Researcher: The target is a flavodoxin-like domain-containing protein from Chloroflexota.

Target sequence: MKKVLVTYITHSGTTRDVAEAIAEEISKTGFEAQVFELAEVKSTNDFDAVVIGAPMIIGWHRSALNYLNTHKADLASKPMALFLTAMSLTESPSPEMQGVDLHIDQKLITPPQKPGRFSFKESFTTLKHYLAPVLKAAPTSLKALAFFGGRLDIYRLKWFDALFVMLVVGAKPGEKRNWPDIRAWGASLPALLKLDEK

Starting minibinder sequence: GEEEIEESIEERKEEVLELLEEEDVTPEEVLEVASNAFWDLYDEMREALESGELTEEEVIRGFARLVVMREAIMEAMYEKFGKN

The two are predicted to dock like this:
Amino acid sequence: MKKVLVTYITHSGTTRDVAEAIAEEISKTGFEAQVFELAEVKSTNDFDAVVIGAPMIIGWHRSALNYLNTHKADLASKPMALFLTAMSLTESPSPEMQGVDLHIDQKLITPPQKPGRFSFKESFTTLKHYLAPVLKAAPTSLKALAFFGGRLDIYRLKWFDALFVMLVVGAKPGEKRNWPDIRAWGASLPALLKLDEK
Amino acid sequence: GEEEIEESIEERKEEVLELLEEEDVTPEEVLEVASNAFWDLYDEMREALESGELTEEEVIRGFARLVVMREAIMEAMYEKFGKN
């Protein structure tokens, strides 16, 4: 039985909950899935595939990008997928995906608030801005990438983080997780990662 | 006040425009550099707060300066690159 690592970075538990739901769906398809916070993962040698999730706040979480860069050789030996939890995705053209399957929660997409002028937040929530650093850091074994809605709950954040997110980033509190969409992607991962192949 | 904030935004905007004229950059490259700079300052302020180098009030003022800088960057980008 092939084993899947589902690992995540989280500030408030939002991305952890998504990772757990994905692992549950992988397990329902007959594969073993184990969930760990990314900081606990020193090696992926015991796993046949890797799924990494992190929040998107003016860029995908830098610890996730650093992990990809420092473990690129290890990750390149097995199929992998990435997911992002974000509060918004501004309608914008997709960059070249280089053969990576791209899933977008359609409920996350919004047009710019003002015609012809992006706000600060909108400038950092386009597909190009989100994806360019991720695709640059990702190993060639990346097979799938998903954009999901996240959650911003200021009562789950330390004051420093809440203030930064609300004042500097300009994000609004809310719940954007589309659980049917998240679980459907999780169920599709064994096929996308080709876990039933030799 | 609001007048002081607008003057500070204008001063930072001119500094950003000078940098943009010195470099042959795309809008995407500017946003990437800005993203990294904001996170570097976030990390620096977090560490300084935890070590006692900065007070809570000083952190709040630091975030206010970041808001000024974000507005300056957006105004400079709009002027140099036009509409999105």

Modeller: Every structure and binding effect discussed here is a computed prediction, and none has been measured.

Researcher: What happens when the binder gets S35->G in helix 2 and E71->D in helix 3?

Modeller: The design ranks higher and becomes the running best. The binder's S35 hydrogen-bonds to the backbone of target I58 and lies against target F124, whereas glycine only grazes them. Position 71 has no lasting contact with either side chain. Losing a side chain might let the helix settle closer, but the contacts don't explain the gain, and neither change can be credited alone.

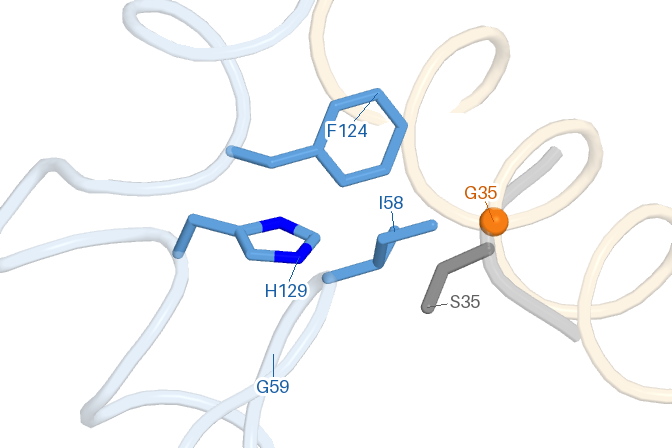
S35->G near target I58, G59, F124 and H129, with the old side chain in gray, the new in orange and target residues in blue. In every panel, a dashed line is a polar contact in that particular model; only those that persist from model to model count as bonds in the text.

Researcher: What about A64->F, in helix 3?

Modeller: Computed binding goes up, so F64 is carried forward. Alanine makes no consistent contact, but the phenyl ring reaches target L167, and the binder's V67 also rests against that leucine. Covering more of this nonpolar side chain probably accounts for the gain.

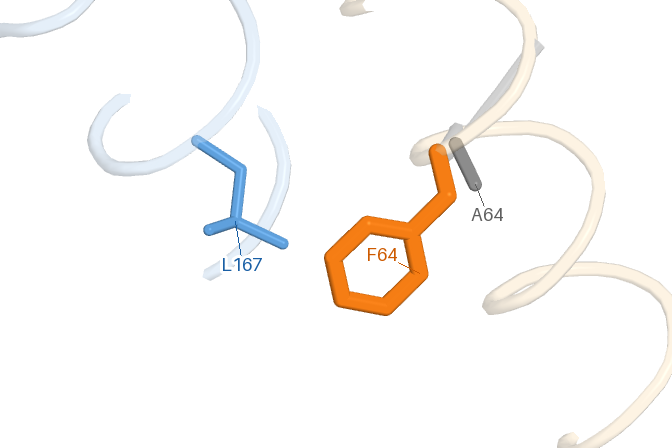
A64->F beside target L167.

Researcher: And M74->H, further along that helix?

Modeller: It ranks far lower, and M74 stays. Methionine lies against target F120. Histidine keeps that contact, adds target S119 and hydrogen-bonds to the backbone of target F118 and F120. A polar ring can be costly to bury, but these contacts don't explain so large a drop.

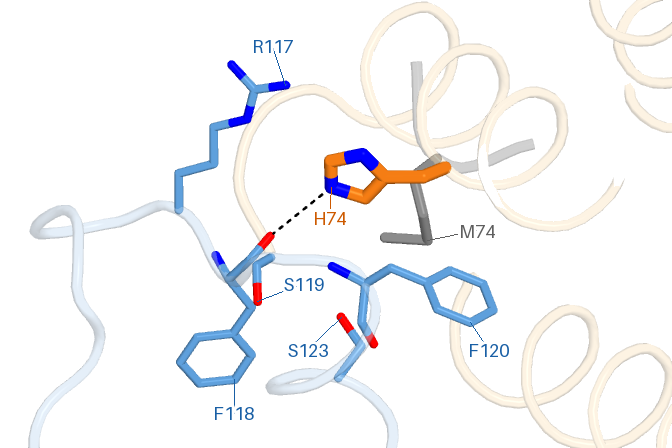
M74->H with target R117, F118, S119, F120 and S123.

Researcher: How does Y42->L in helix 2 fare?

Modeller: It is predicted to weaken binding greatly and is dropped. The binder's Y42 nestles against target F160 and F164 while hydrogen-bonding to target D161. With leucine, the binder has no reliably predicted placement, so there are no new contacts to read. Leucine lacks both the ring and the hydroxyl, and either could matter.

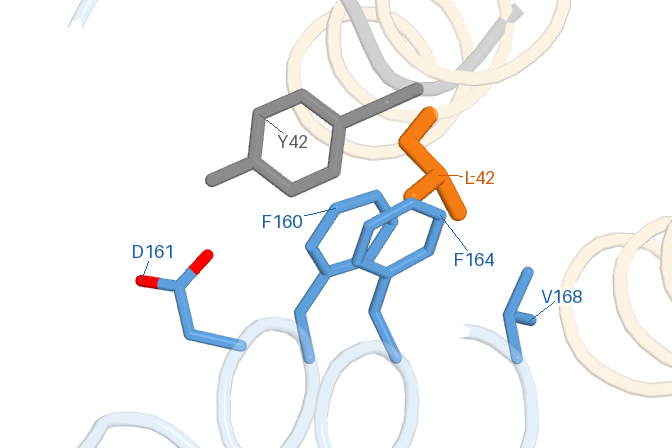
Y42->L, laid onto the earlier design's pose, with target F160, D161, F164 and V168.

Researcher: What if D40->F in helix 2 comes with E56->K in helix 3?

Modeller: That design ranks far worse, and neither change is kept. In the running best, D40 forms a salt bridge with target R62, and E56 leans on target W159. The variant cannot be positioned with confidence. Phenylalanine can't form that bridge and lysine reverses a charge, but their effects can't be separated.

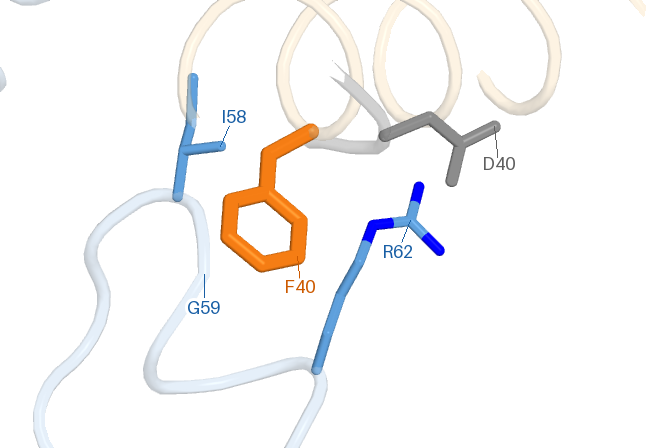
D40->F near target I58, G59 and R62.

Researcher: What does A34->L do in helix 2?

Modeller: Computed binding goes up sharply, making this the running best. Alanine has no stable contact, while leucine reaches both F120 and F124 on the target. It likely fills unused space against those aromatic rings, burying enough nonpolar surface to outweigh the hydrogen bond that the binder's W39 loses to the backbone of target I58.

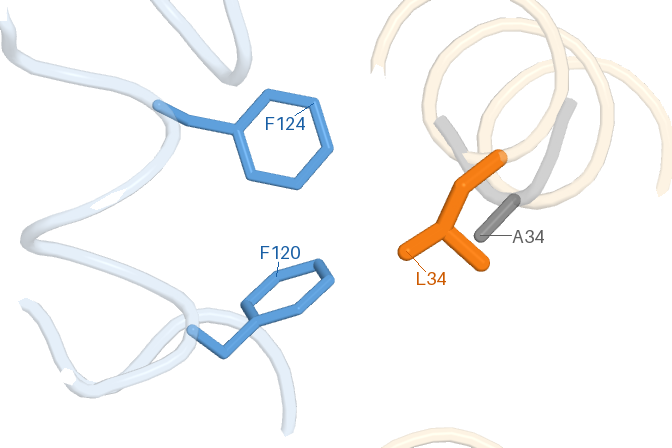
A34->L beside target F120 and F124.

Researcher: With L34 in place, how does M74->H come out?

Modeller: It ranks about level with the running best, which keeps M74. Histidine again touches target S119 as well as F120, and hydrogen-bonds to the backbone of target F118. The binder's K83 also meets target G116. Perhaps L34's hold on F120 makes methionine less important, but the earlier penalty evidently isn't a fixed property of histidine here.

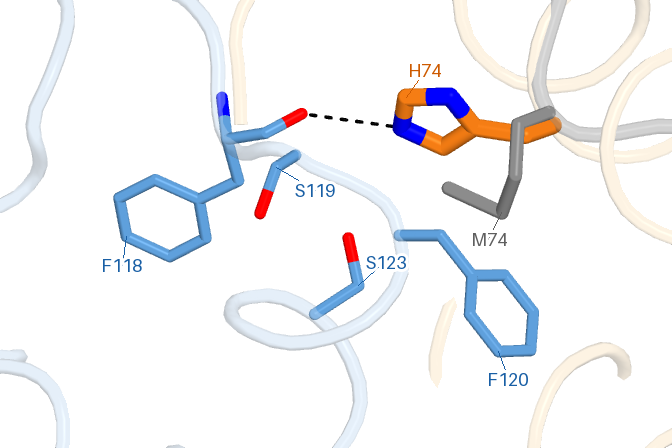
M74->H with target F118, S119, F120 and S123.

Researcher: What about L34->H together with L49->K, both in helix 2?

Modeller: The pair ranks far lower and is discarded. The binder's L34 sits against target F120 and F124, and its L49 against target W159 and F160. With both replaced, no trustworthy arrangement of the complex emerges. Polar or charged groups plausibly suit these aromatic patches poorly, though either change could be responsible.

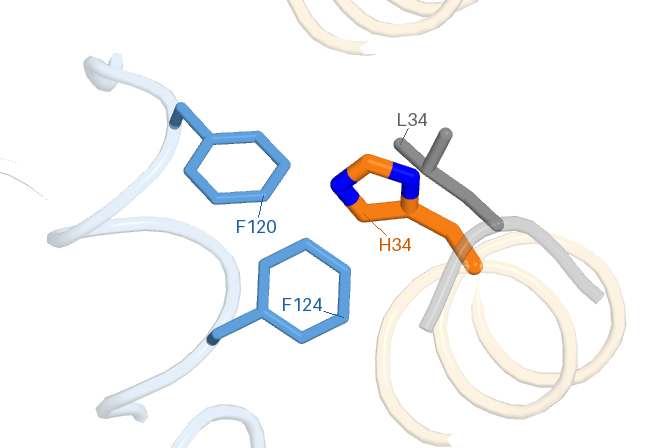
L34->H, laid onto the earlier design's pose, with target F120 and F124.

Researcher: And R70->Y in helix 3?

Modeller: This is predicted to weaken binding, so R70 remains. Arginine lies along target F120 and hydrogen-bonds to the backbone of target L167 and V168. Tyrosine instead touches target S119, F120 and F124, hydrogen-bonding to S123 and to the backbone of S119 and F120.

Elsewhere, the binder's W39 regains its bond to target I58, and its I60 meets target L163. But its L34 loses target F120, and its V67 loses target V168. The new contacts apparently don't make up for arginine's backbone bonds and the disturbed packing.

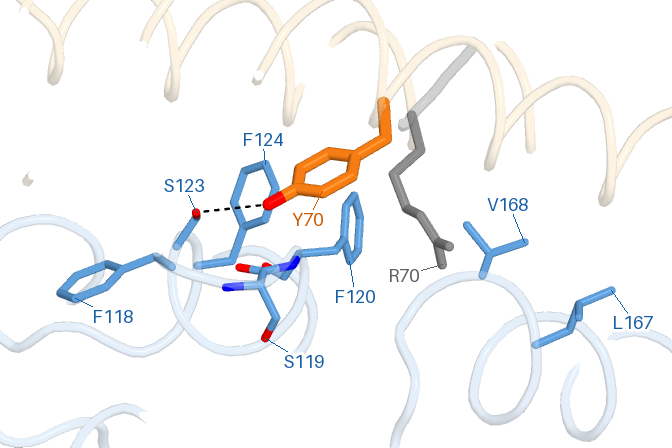
R70->Y among target F118, S119, F120, S123, F124, L167 and V168.

Researcher: How do L31->Y and D40->E in helix 2 do together?

Modeller: Computed binding goes down steeply, and both are left behind. Tyrosine keeps leucine's contacts with target S123 and F124 and adds a hydrogen bond to S123. Glutamate, despite having aspartate's charge, loses the salt bridge to target R62. The binder's L34 and F38 also both lose target F120. The bulkier ring may shift the helix, or the missing bridge may matter more; this design can't tell us which.

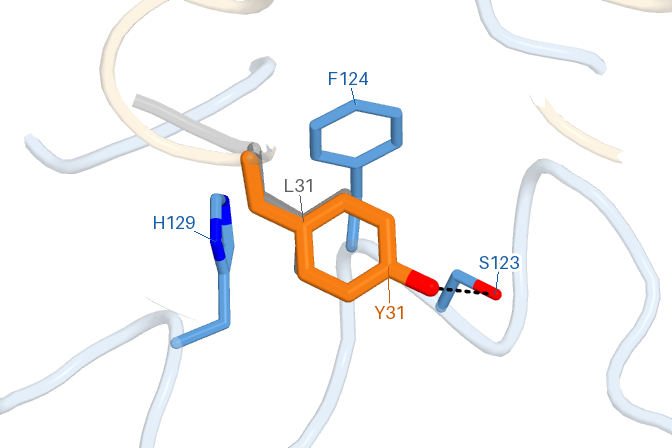
L31->Y with target S123, F124 and H129.

Researcher: What comes of E11->A in helix 1 with E56->P in helix 3?

Modeller: The ranking hardly moves, so the running best stands. Position 11 has no persistent target contact either way, and proline leans on target W159 as glutamate does. The binder's W39 regains its bond to the backbone of target I58, and its R46 forms a salt bridge with target D161, with no net benefit. A negative charge at 56 seems dispensable.

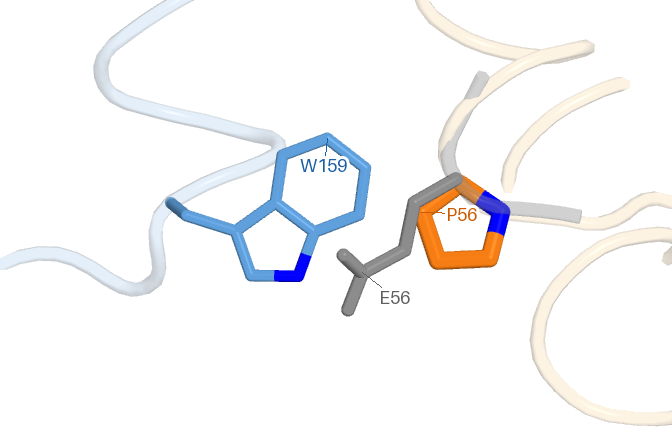
E56->P beside target W159.

Researcher: What about M45->A in helix 2?

Modeller: Computed binding is essentially unchanged, and M45 is retained. Alanine still touches target F160, which suggests that methionine's extra length adds little there.

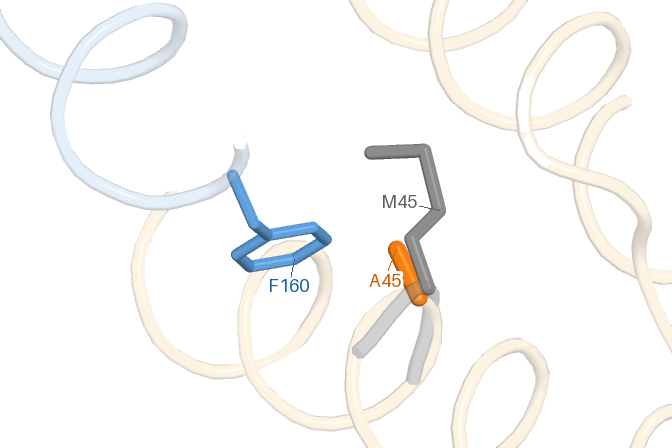
M45->A beside target F160.

Researcher: And its neighbour, R46->E?

Modeller: It ranks about the same and isn't adopted. Both side chains lie against target F160. Glutamate gains a salt bridge with target K158 but sits close to the negatively charged target D161, so attraction and repulsion may cancel. The binder's W39 also recovers its bond to target I58.

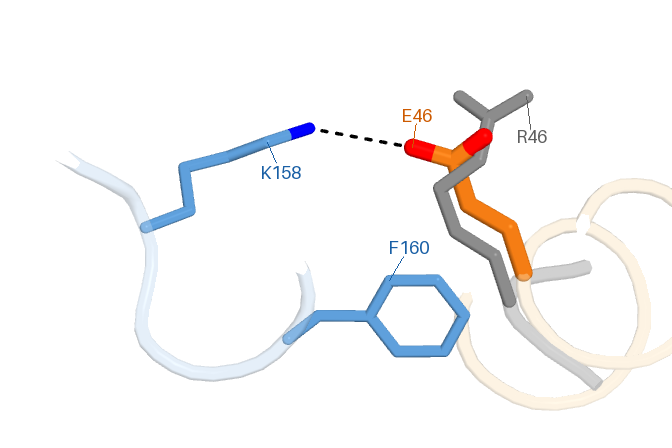
R46->E with target K158 and F160.

Researcher: What if M74->H is paired with D24->E, in a binder loop?

Modeller: Again there is no clear difference, and the running best holds. Neither acid at 24 keeps contact with the target. Histidine touches target S119 and F120 and hydrogen-bonds to the backbone of F118 and F120. The binder's L31 picks up target H129, while its F38 and W39 gain a contact and a hydrogen bond, respectively, with target I58. A richer set of contacts need not mean stronger predicted binding.

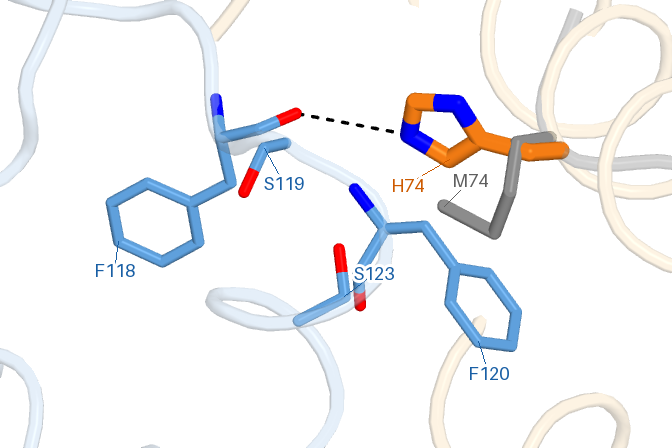
M74->H alongside target F118, S119, F120 and S123.

Researcher: How does F38->L in helix 2 fare alongside R46->E?

Modeller: The design ranks better, and both changes join the running best. The binder's F38 touches target F120 and V168, whereas leucine sits between target I58 and F120. E46 again bridges to target K158 and lies against F160, close to D161, and the binder's I60 gains target L163. Since R46->E alone makes little difference, the smaller, branched leucine may be the better fit, though it could depend on its partner change.

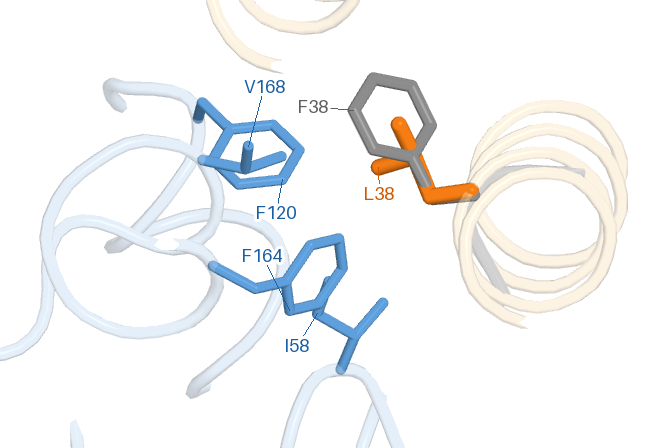
F38->L among target I58, F120, F164 and V168.

Researcher: Which design is best overall?

Modeller: That one, carrying A34->L, S35->G, F38->L, R46->E, A64->F and E71->D. It ranks far higher than the start, and its interface is predicted with confidence.

Final sequence: GEEEIEESIEERKEEVLELLEEEDVTPEEVLEVLGNALWDLYDEMEEALESGELTEEEVIRGFFRLVVMRDAIMEAMYEKFGKN

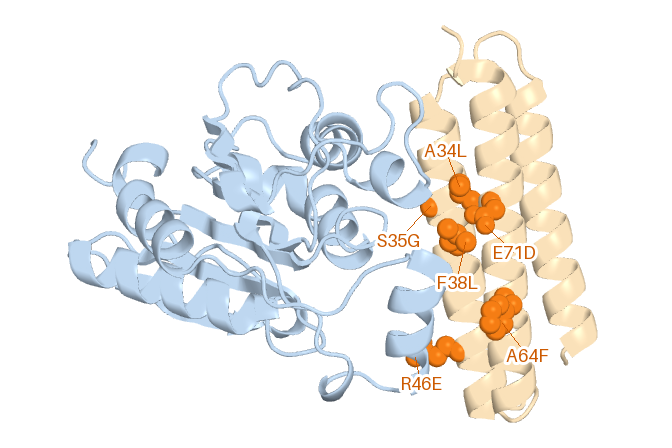
The final complex, with the target in pale blue, the binder in pale orange and side chains that differ from the start as orange spheres.

Researcher: So what does this target want from a binder?

Modeller: The predictions favor nonpolar side chains on helices 2 and 3 covering two aromatic patches. Around target F120 and F124, the binder uses L31, L34, L38 and M74, with leucine at 34 giving the largest gain. Around target W159 and F160 and the adjoining L163, F164, L167 and V168, it uses Y42, L49, V59, I60, F63, F64, L66 and V67. Tyrosine is preferred to leucine at 42, and phenylalanine to alanine at 64. The binder's W39 lies against target I57, I58, R62 and F164, though it is never varied.

Polar contacts complete the modelled interface. The binder's R70 bonds to the backbone of target L167 and V168, while its D40 and D43 pair with target R62, E28 with target K128, E46 with target K158 and E75 with target R117. Positions 45 and 46 look tolerant, and histidine at 74 brings no gain in any setting tried.

The predictions argue against leucine at 42 and tyrosine at 70. Less certainly, since these changes come in pairs, they also argue against polar residues at 34 and 49, a bulkier ring at 31 and replacing D40. Above all, they favor filling space beside the target's nonpolar side chains over adding hydrogen bonds that disturb that packing.